The target was a bacterial nucleic acid-binding protein, or possibly one domain of it.

Target sequence: MEKTDYTTIQNVILDAGPIIHLEEIDSLYLLTDFERLIIPDAVWREVEYHSPSVFKYRDINFEKANVVFDEDILSVCKLFCLDTGELEAITLCSQYPDSILLTDDASARLVAKTLGIRAHGTIGILLRAIRRKQFTPHETMRKLKEIPLKSTLFIRRSLLHEIIEEVKREYGLI

The starting binder was a 65-residue helical miniprotein: MTEKEVPMEYSDQKAEIVKELMSRDGVDLNNVSLEELRRYFAQADEILAERNGGKTYEDLIREAQ

The predicted pose of the binder on its target:
């Protein structure tokens, strides 16, 4: 029985957060495991302003996509005080079936859950890297520990500690 | 007001009304269910229609074309 067939994710819609945060910990190339990396105009501009070197990575092909606004999605996003990039990324998810959303904003993940959109953040990508054999468990733990030192990603220290301890337990590390 | 401006302005007003309704009921964003949200959004649409002289969102879009 073949069990290595994790379904390749075809359409990944990105907010700026994961892009910026993955680059800050030298882990942006993890995104090459996805077939399509789709970002709206507001996210493109935000990344260009904050981290223009992101677009110089030759092996990472970001696609800019046009957003067609939906009043119901706008209203939910505004109720949760999402920024323009998050709002556009969530709207794009409705335009690309079977997409996932990458965002580090807790409110954006909550809105995505409410709308039935699968959403993950930078930490989820680091944990996925173990399962995809892009990182060893030790490499992922090292990147997790680098977050408070190198990245602007906010995460509560207690939550980060719990995540690191779970990696140790799951993979038999001490 | 343009076709693009109507959705943005309407959604701003709708979100504010829902926030007020939730506050009245003591419901916060971390605990609201999808069913409750749908009810609040329906109420907000009714309130906005009354404020707009009976015009729905679709009427406002049509007028902006």
């Amino acid at each position: 029985m073949e069990k290595t067939d994790y379904t390749t994710i075809q359409n990944v819609i990105l907010d700026a957060g994961p892009i910026i945060h993955l680059e800050e910990i030298d882990s942006l190339y993890l995104l090459t495991d996805f077939e399509r990396l789709i970002i709206p105009d507001a996210v493109w501009r935000e990344v260009e302003y904050h981290s223009p070197s992101v677009f110089k990575y030759r092996d990472i092909n970001f696609e800019k996509a046009n957003v067609v606004f939906d009043e119901d999605i706008l209203s939910v996003c505004k109720l949760f005080c999402l920024d323009t990039g998050e709002l556009e990324a969530i709207t794009l998810c409705s335009q690309y079936p079977d997409s996932i959303l990458l965002t580090d904003d807790a409110s954006a993940r909550l809105v995505a859950k409410t709308l039935g959109i699968r959403a993950h953040g930078t930490i989820g990508i680091l944990l996925r890297a173990i399962r995809r054999k892009q990182f060893t468990p030790h490499e992922t733990m090292r990147k997790l520990k680098e977050i408070p030192l190198k990245s602007t990603l906010f995460i509560r220290r207690s939550l980060l500690h719990e995540i690191i301890e779970e990696v140790k337990r799951e993979y038999g590390l001490i | 007001m343009t076709e693009k401006e109507v959705p943005m302005e309407y959604s701003d007003q709708k979100a504010e009304i829902v926030k007020e309704l939730m506050s009245r009921d003591g419901v916060d964003l971390n605990n609201v269910s999808l069913e409750e949200l749908r009810r609040y959004f329906a109420q907000a649409d009714e309130i906005l229609a009354e404020r707009n002289g009976g015009k729905t969102y679709e009427d406002l879009i049509r007028e902006a074309q």

The site centred on a target helix bearing acidic E71 and D72, then L74, S75, V76, basic K78 and hydrophobic L79 and F80. Loop residues F69 and C81 flanked it, with L110, T114 and L115 nearby. All structures and binding effects described here were computed, and none was measured experimentally. Each round mutated the best design so far, the parent sequence.

## Round 1: Y10L and Y57M

Y10L, in binder helix 1, and Y57M, in helix 3, replaced tyrosines that packed against target E71. The pair greatly weakened predicted affinity. No reliable pose emerged; one or both rings may have supplied a broad surface that aliphatic side chains could not.

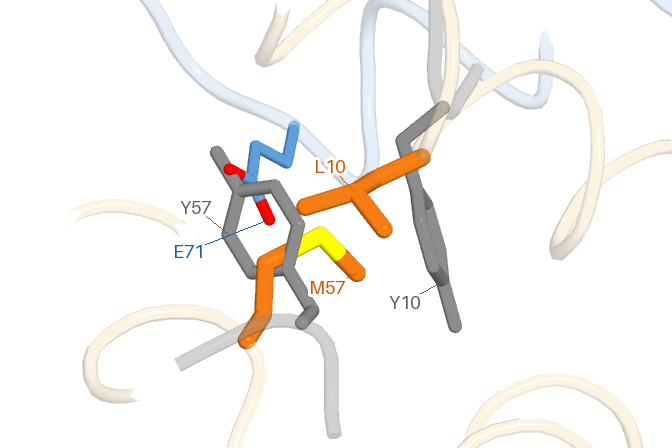
Y10L and Y57M near E71, with old side chains gray, new ones orange and target residues blue. Dashes in these pictures mark polar contacts in a single prediction; only those that persist from model to model count as bonds in the text.

## Round 2: K14Y and V18Y

K14Y replaced a helix 1 lysine that lay against target E71 and S75 and formed salt bridges with E71 and D72. V18Y enlarged a residue touching target L79. Together they sharply reduced modelled binding. The pose was uncertain, but lost charge pairing or crowding at L79 could have been responsible.

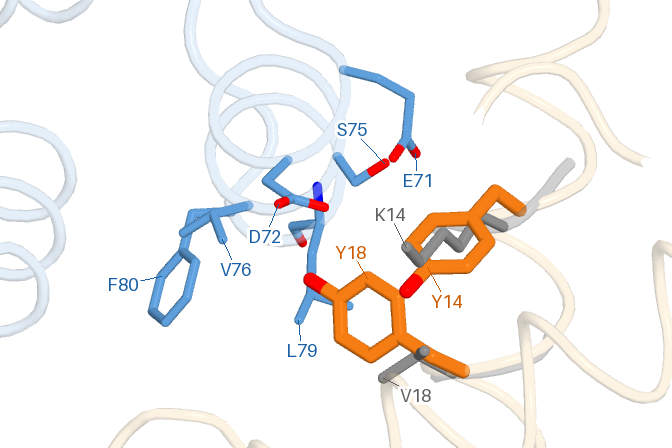
K14Y and V18Y laid onto the parent's pose, with target E71, D72, S75, V76, L79 and F80.

## Round 3: A15L and K19R

In helix 1, A15 rested on target K78 and L79, while K19 only grazed L79. With A15L and K19R, the design was predicted to be a far poorer binder than its parent. It could not be placed reliably. Leucine may have overfilled the alanine's space, although arginine's effect was not separated.

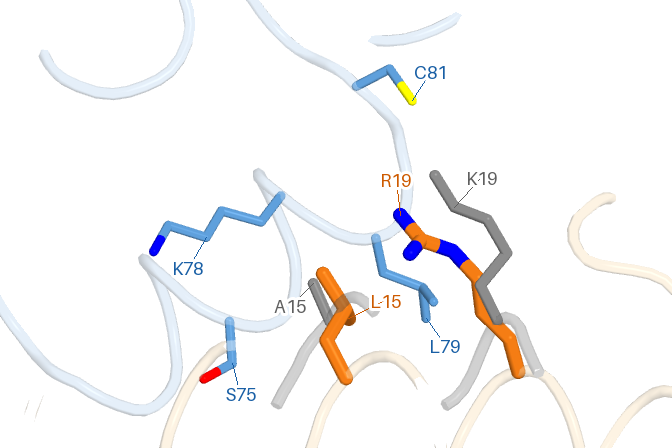
A15L and K19R beside target S75, K78, L79 and C81.

## Round 4: P7Q

P7Q changed a proline early in helix 1 that scarcely reached target L74. Its computed binding was judged much worse. No dependable complex resulted, and so faint an original contact did not explain the loss.

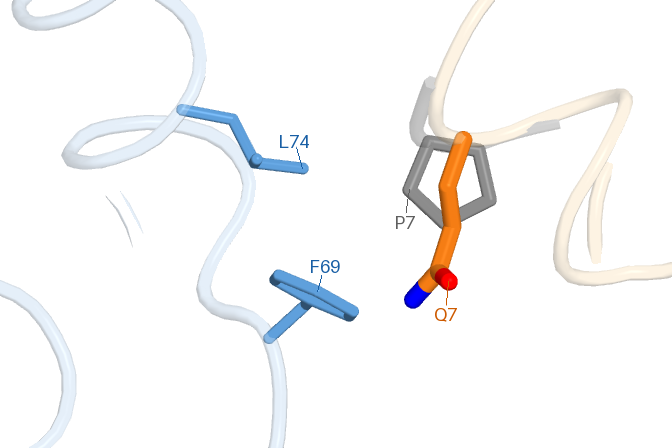
P7Q near target F69 and L74.

## Round 5: M8F and D12E

M8F altered a helix 1 residue that packed on target L74 and made a backbone hydrogen bond with K78. D12E lengthened an acid that touched K78 and formed a salt bridge with it. The pair improved predicted affinity and entered the parent sequence. F8 contacted both F69 and L74, while E12 kept the salt bridge. An aromatic ring spanning two hydrophobic residues was a plausible advantage, though neither mutation was tested alone.

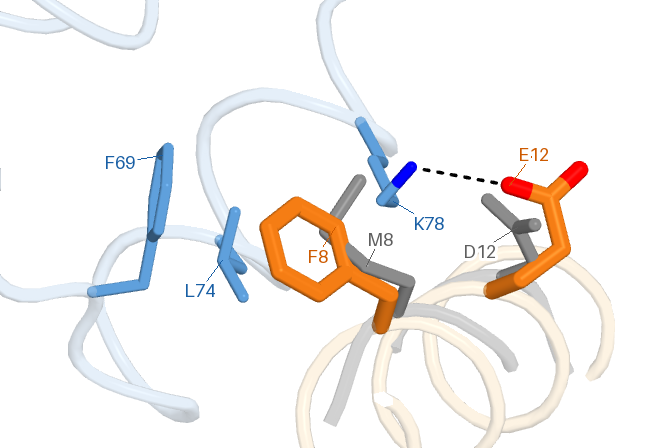
M8F and D12E with target F69, L74 and K78.

## Round 6: F8I and L37K

F8I removed the ring lying on target F69 and L74. L37K charged a helix 2 position at the fringe of target L79, F80 and T114. Modelled binding fell steeply, and no credible pose remained. Either the shorter side chain or a charge beside hydrophobic surface could have contributed.

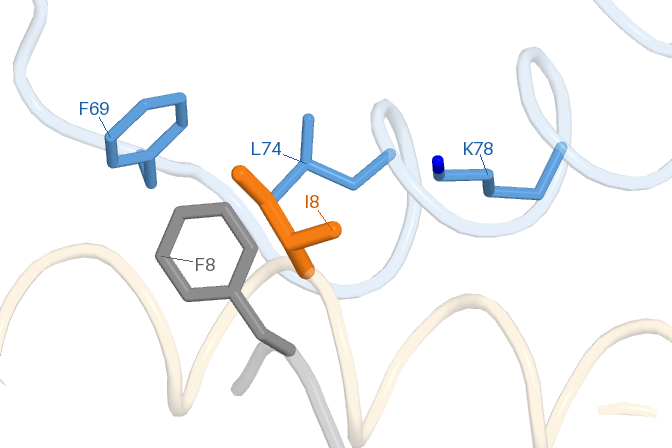
F8I with target F69, L74 and K78.

## Round 7: Y10F and E12G

Y10F removed the hydroxyl from a ring touching target E71, and E12G deleted the acid paired with target K78. The variant was expected to bind far less well than the parent. Its placement was unresolved. Glycine could both forfeit the salt bridge and loosen helix 1, so the hydroxyl's importance stayed unknown.

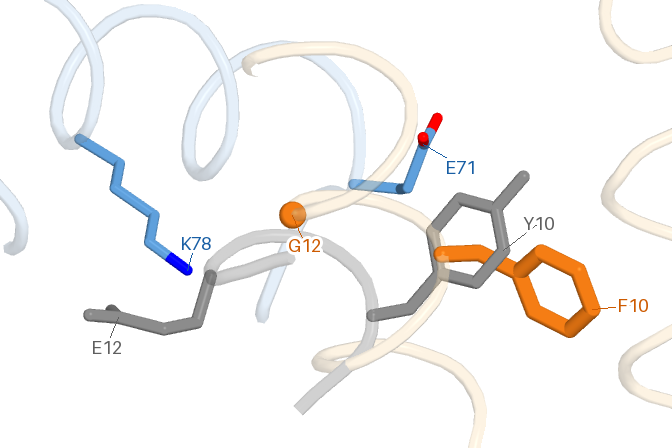
E12G and Y10F with target E71 and K78.

## Round 8: L29I and F41N

L29I changed a binder loop residue resting on target L79 and F80; F41N replaced a helix 2 ring covering target S75 and V76. Predicted binding was much worse, with no trustworthy pose. Small, polar asparagine may have left V76 uncovered, or isoleucine's branching may have disturbed the loop.

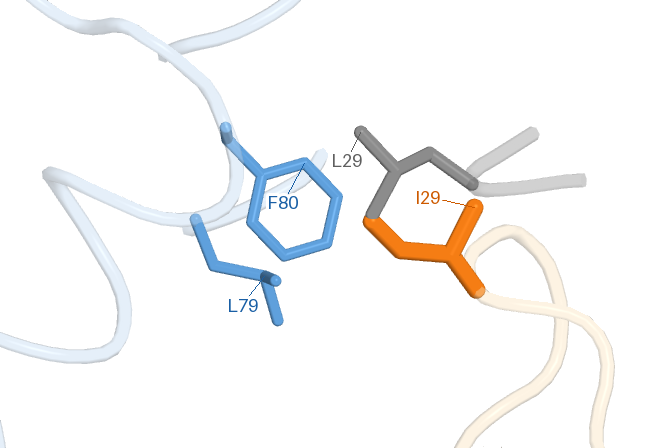
L29I beside target L79 and F80.

## Round 9: F8I

F8I, now alone, again replaced the ring contacting target F69 and L74. It markedly weakened predicted affinity. I8 still touched F69 but lost L74, a contact that the original methionine had also made. Reach therefore seemed to matter beyond hydrophobicity, and this mutation could have accounted for round 6.

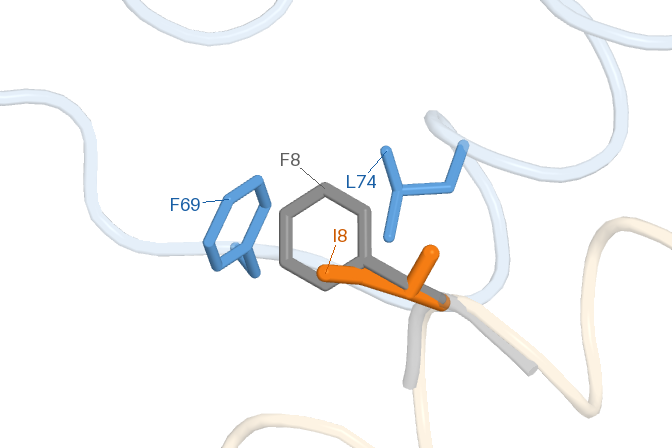
F8I with target F69 and L74.

## Round 10: S11D

S11D put an acid in place of a helix 1 serine nestled against target L74 and S75. It strongly reduced computed binding and left the pose uncertain. A larger, charged group was probably hard to bury there, particularly near target E71.

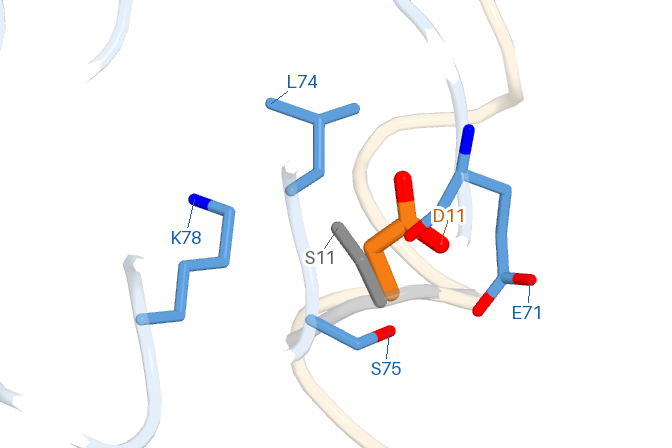
S11D laid onto the parent's pose, with target E71, L74, S75 and K78.

## Round 11: P7I

P7I replaced the proline, which in this parent just brushed target E71 and L74. The variant was predicted to be the better binder and became the parent sequence. I7 packed on E71, and binder K4 gained contact with F69. Since glutamine had fared badly, the benefit probably came from compact nonpolar packing rather than simply from removing proline.

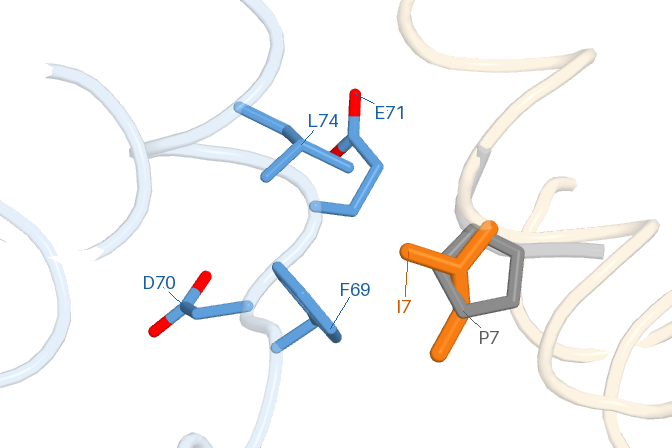
P7I with target F69, D70, E71 and L74.

## Round 12: S11D and L34Y

S11D changed the serine touching target L74 and S75, here also hydrogen-bonded to K78. L34Y enlarged a helix 2 residue marginally touching target T114. Modelled binding was judged far worse, and no clear pose was found. Because S11D alone had already caused a large loss, little could be inferred about tyrosine.

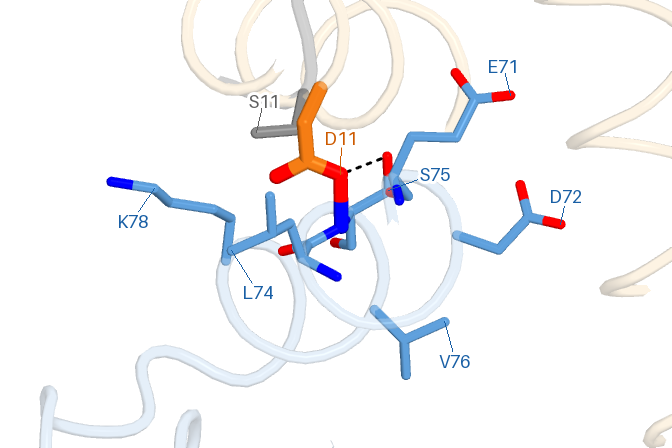
S11D among target E71, D72, L74, S75, V76 and K78.

## Round 13: S11W and M22Q

S11W set a bulky ring where serine met target L74, S75 and K78, while M22Q made a helix 1 contact with target L79 polar. The pair severely weakened predicted affinity, leaving no reliable complex. Tryptophan, like aspartate, may have exceeded the available space, but poorer coverage of L79 was also possible.

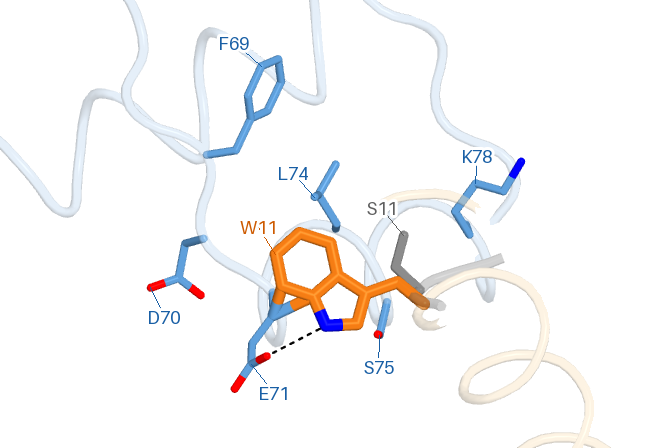
S11W with target F69, D70, E71, L74, S75 and K78.

## Round 14: L29Q and Y57V

L29Q altered the loop contact with target L79 and F80, and Y57V shortened the helix 3 residue lying on target E71. Together they greatly reduced modelled binding. Q29 kept both contacts and added a hydrogen bond to the L79 backbone, whereas V57 hardly reached E71. The new bond apparently could not offset lost packing, the cost of burying an amide, or both.

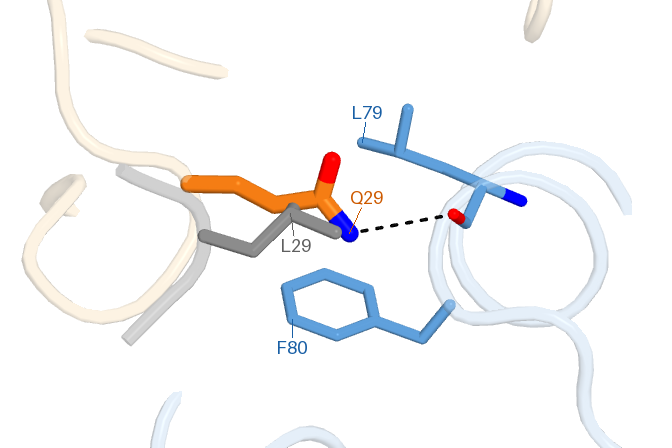
L29Q beside target L79 and F80.

## Round 15: F8Y and L34H

F8 packed on target F69 and L74 and made a backbone hydrogen bond with K78; L34 lightly touched target T114. With F8Y and L34H, the design was expected to be a poorer binder than the parent. Yet Y8 preserved those interactions, H34 packed on T114, and binder F41 gained L79. The contacts did not explain the decline, though burying either polar group may have been costly.

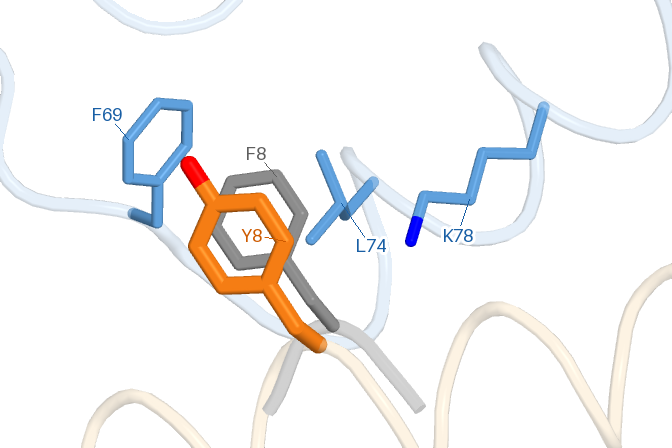
F8Y with target F69, L74 and K78.

## Round 16: K4L and L37I

K4L replaced a helix 1 lysine lying on target F69, and L37I reshaped a helix 2 residue that skimmed target L79 and T114. Predicted binding was judged better, and both were carried forward. L4 retained F69, while I37 packed on L79 and F80. Binder L34 also settled on T114, and binder K19 met L79 and hydrogen-bonded to the K78 backbone. Closer hydrophobic packing probably helped, but the credit could not be divided.

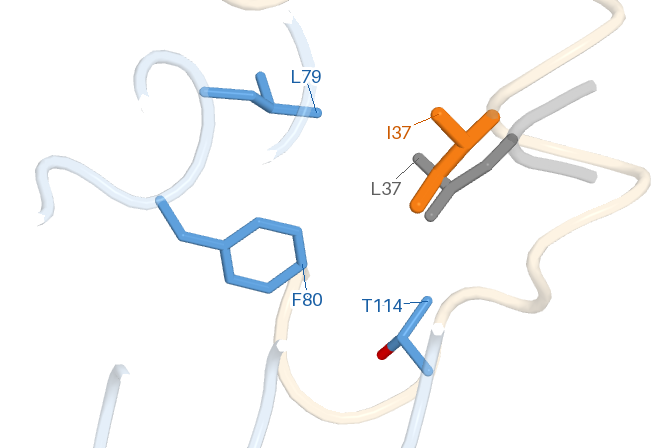
L37I with target L79, F80 and T114.

## Round 17: E3K and I7F

In helix 1, E3K reversed a charge with no persistent target contact, and I7F enlarged the residue packed on target E71. The pair drastically weakened predicted affinity and gave no dependable pose. The ring may have been too bulky, although an effect of the charge reversal could not be excluded.

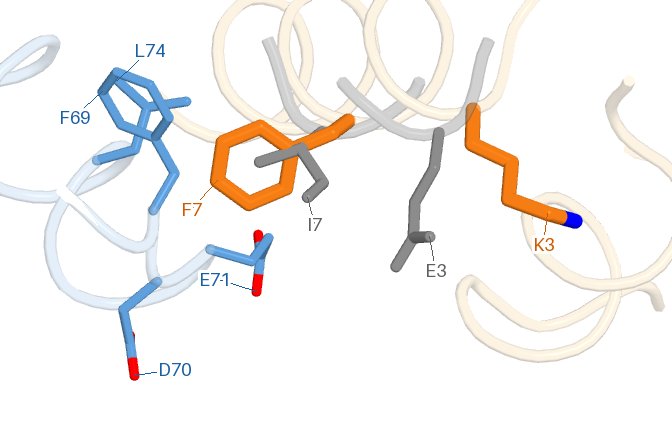
I7F and E3K near target F69, D70, E71 and L74.

## The resulting interface

The best design came from round 16 and carried K4L, P7I, M8F, D12E and L37I. It was predicted to bind far better than the starting design, with a confidently modelled interface.

Final sequence: MTELEVIFEYSEQKAEIVKELMSRDGVDLNNVSLEEIRRYFAQADEILAERNGGKTYEDLIREAQ

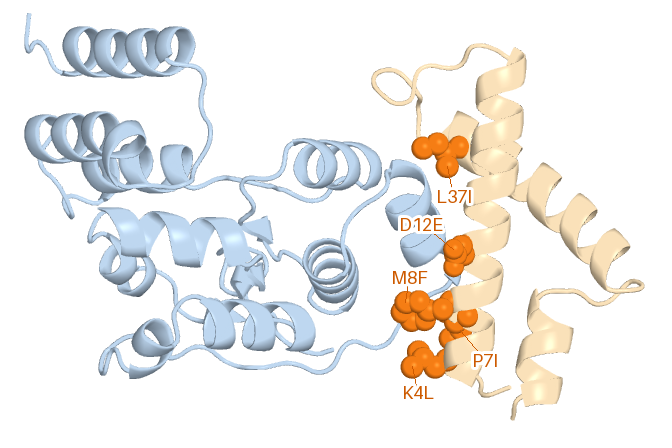
The final complex, with the target pale blue, the binder pale orange and side chains differing from the start as orange spheres.

The predictions favored hydrophobic cover at both ends of the target helix. At one end, binder L4 and F8 met F69, with F8 long enough to reach L74 too. At the other, binder V18, M22, L29 and I37 gathered around L79, the last two also touching F80. Binder F41 covered S75 and V76, and L34 met T114.

Between those ends, the favored design kept small residues at binder positions 11 and 15 and a lysine at 14 to pair with target E71 and D72. Binder I7, Y10 and Y57 packed around E71. Binder E12 lay against K78, although its salt bridge was absent from the final model.

The clearest substitutions to avoid, each predicted to be damaging alone, were glutamine at 7, isoleucine at 8 and aspartate at 11. Paired mutations argued more tentatively against enlarging positions 7, 11, 15 and 18, removing the charges at 12 and 14, trimming the aromatic side chains, or placing polar groups against target L79 and F80.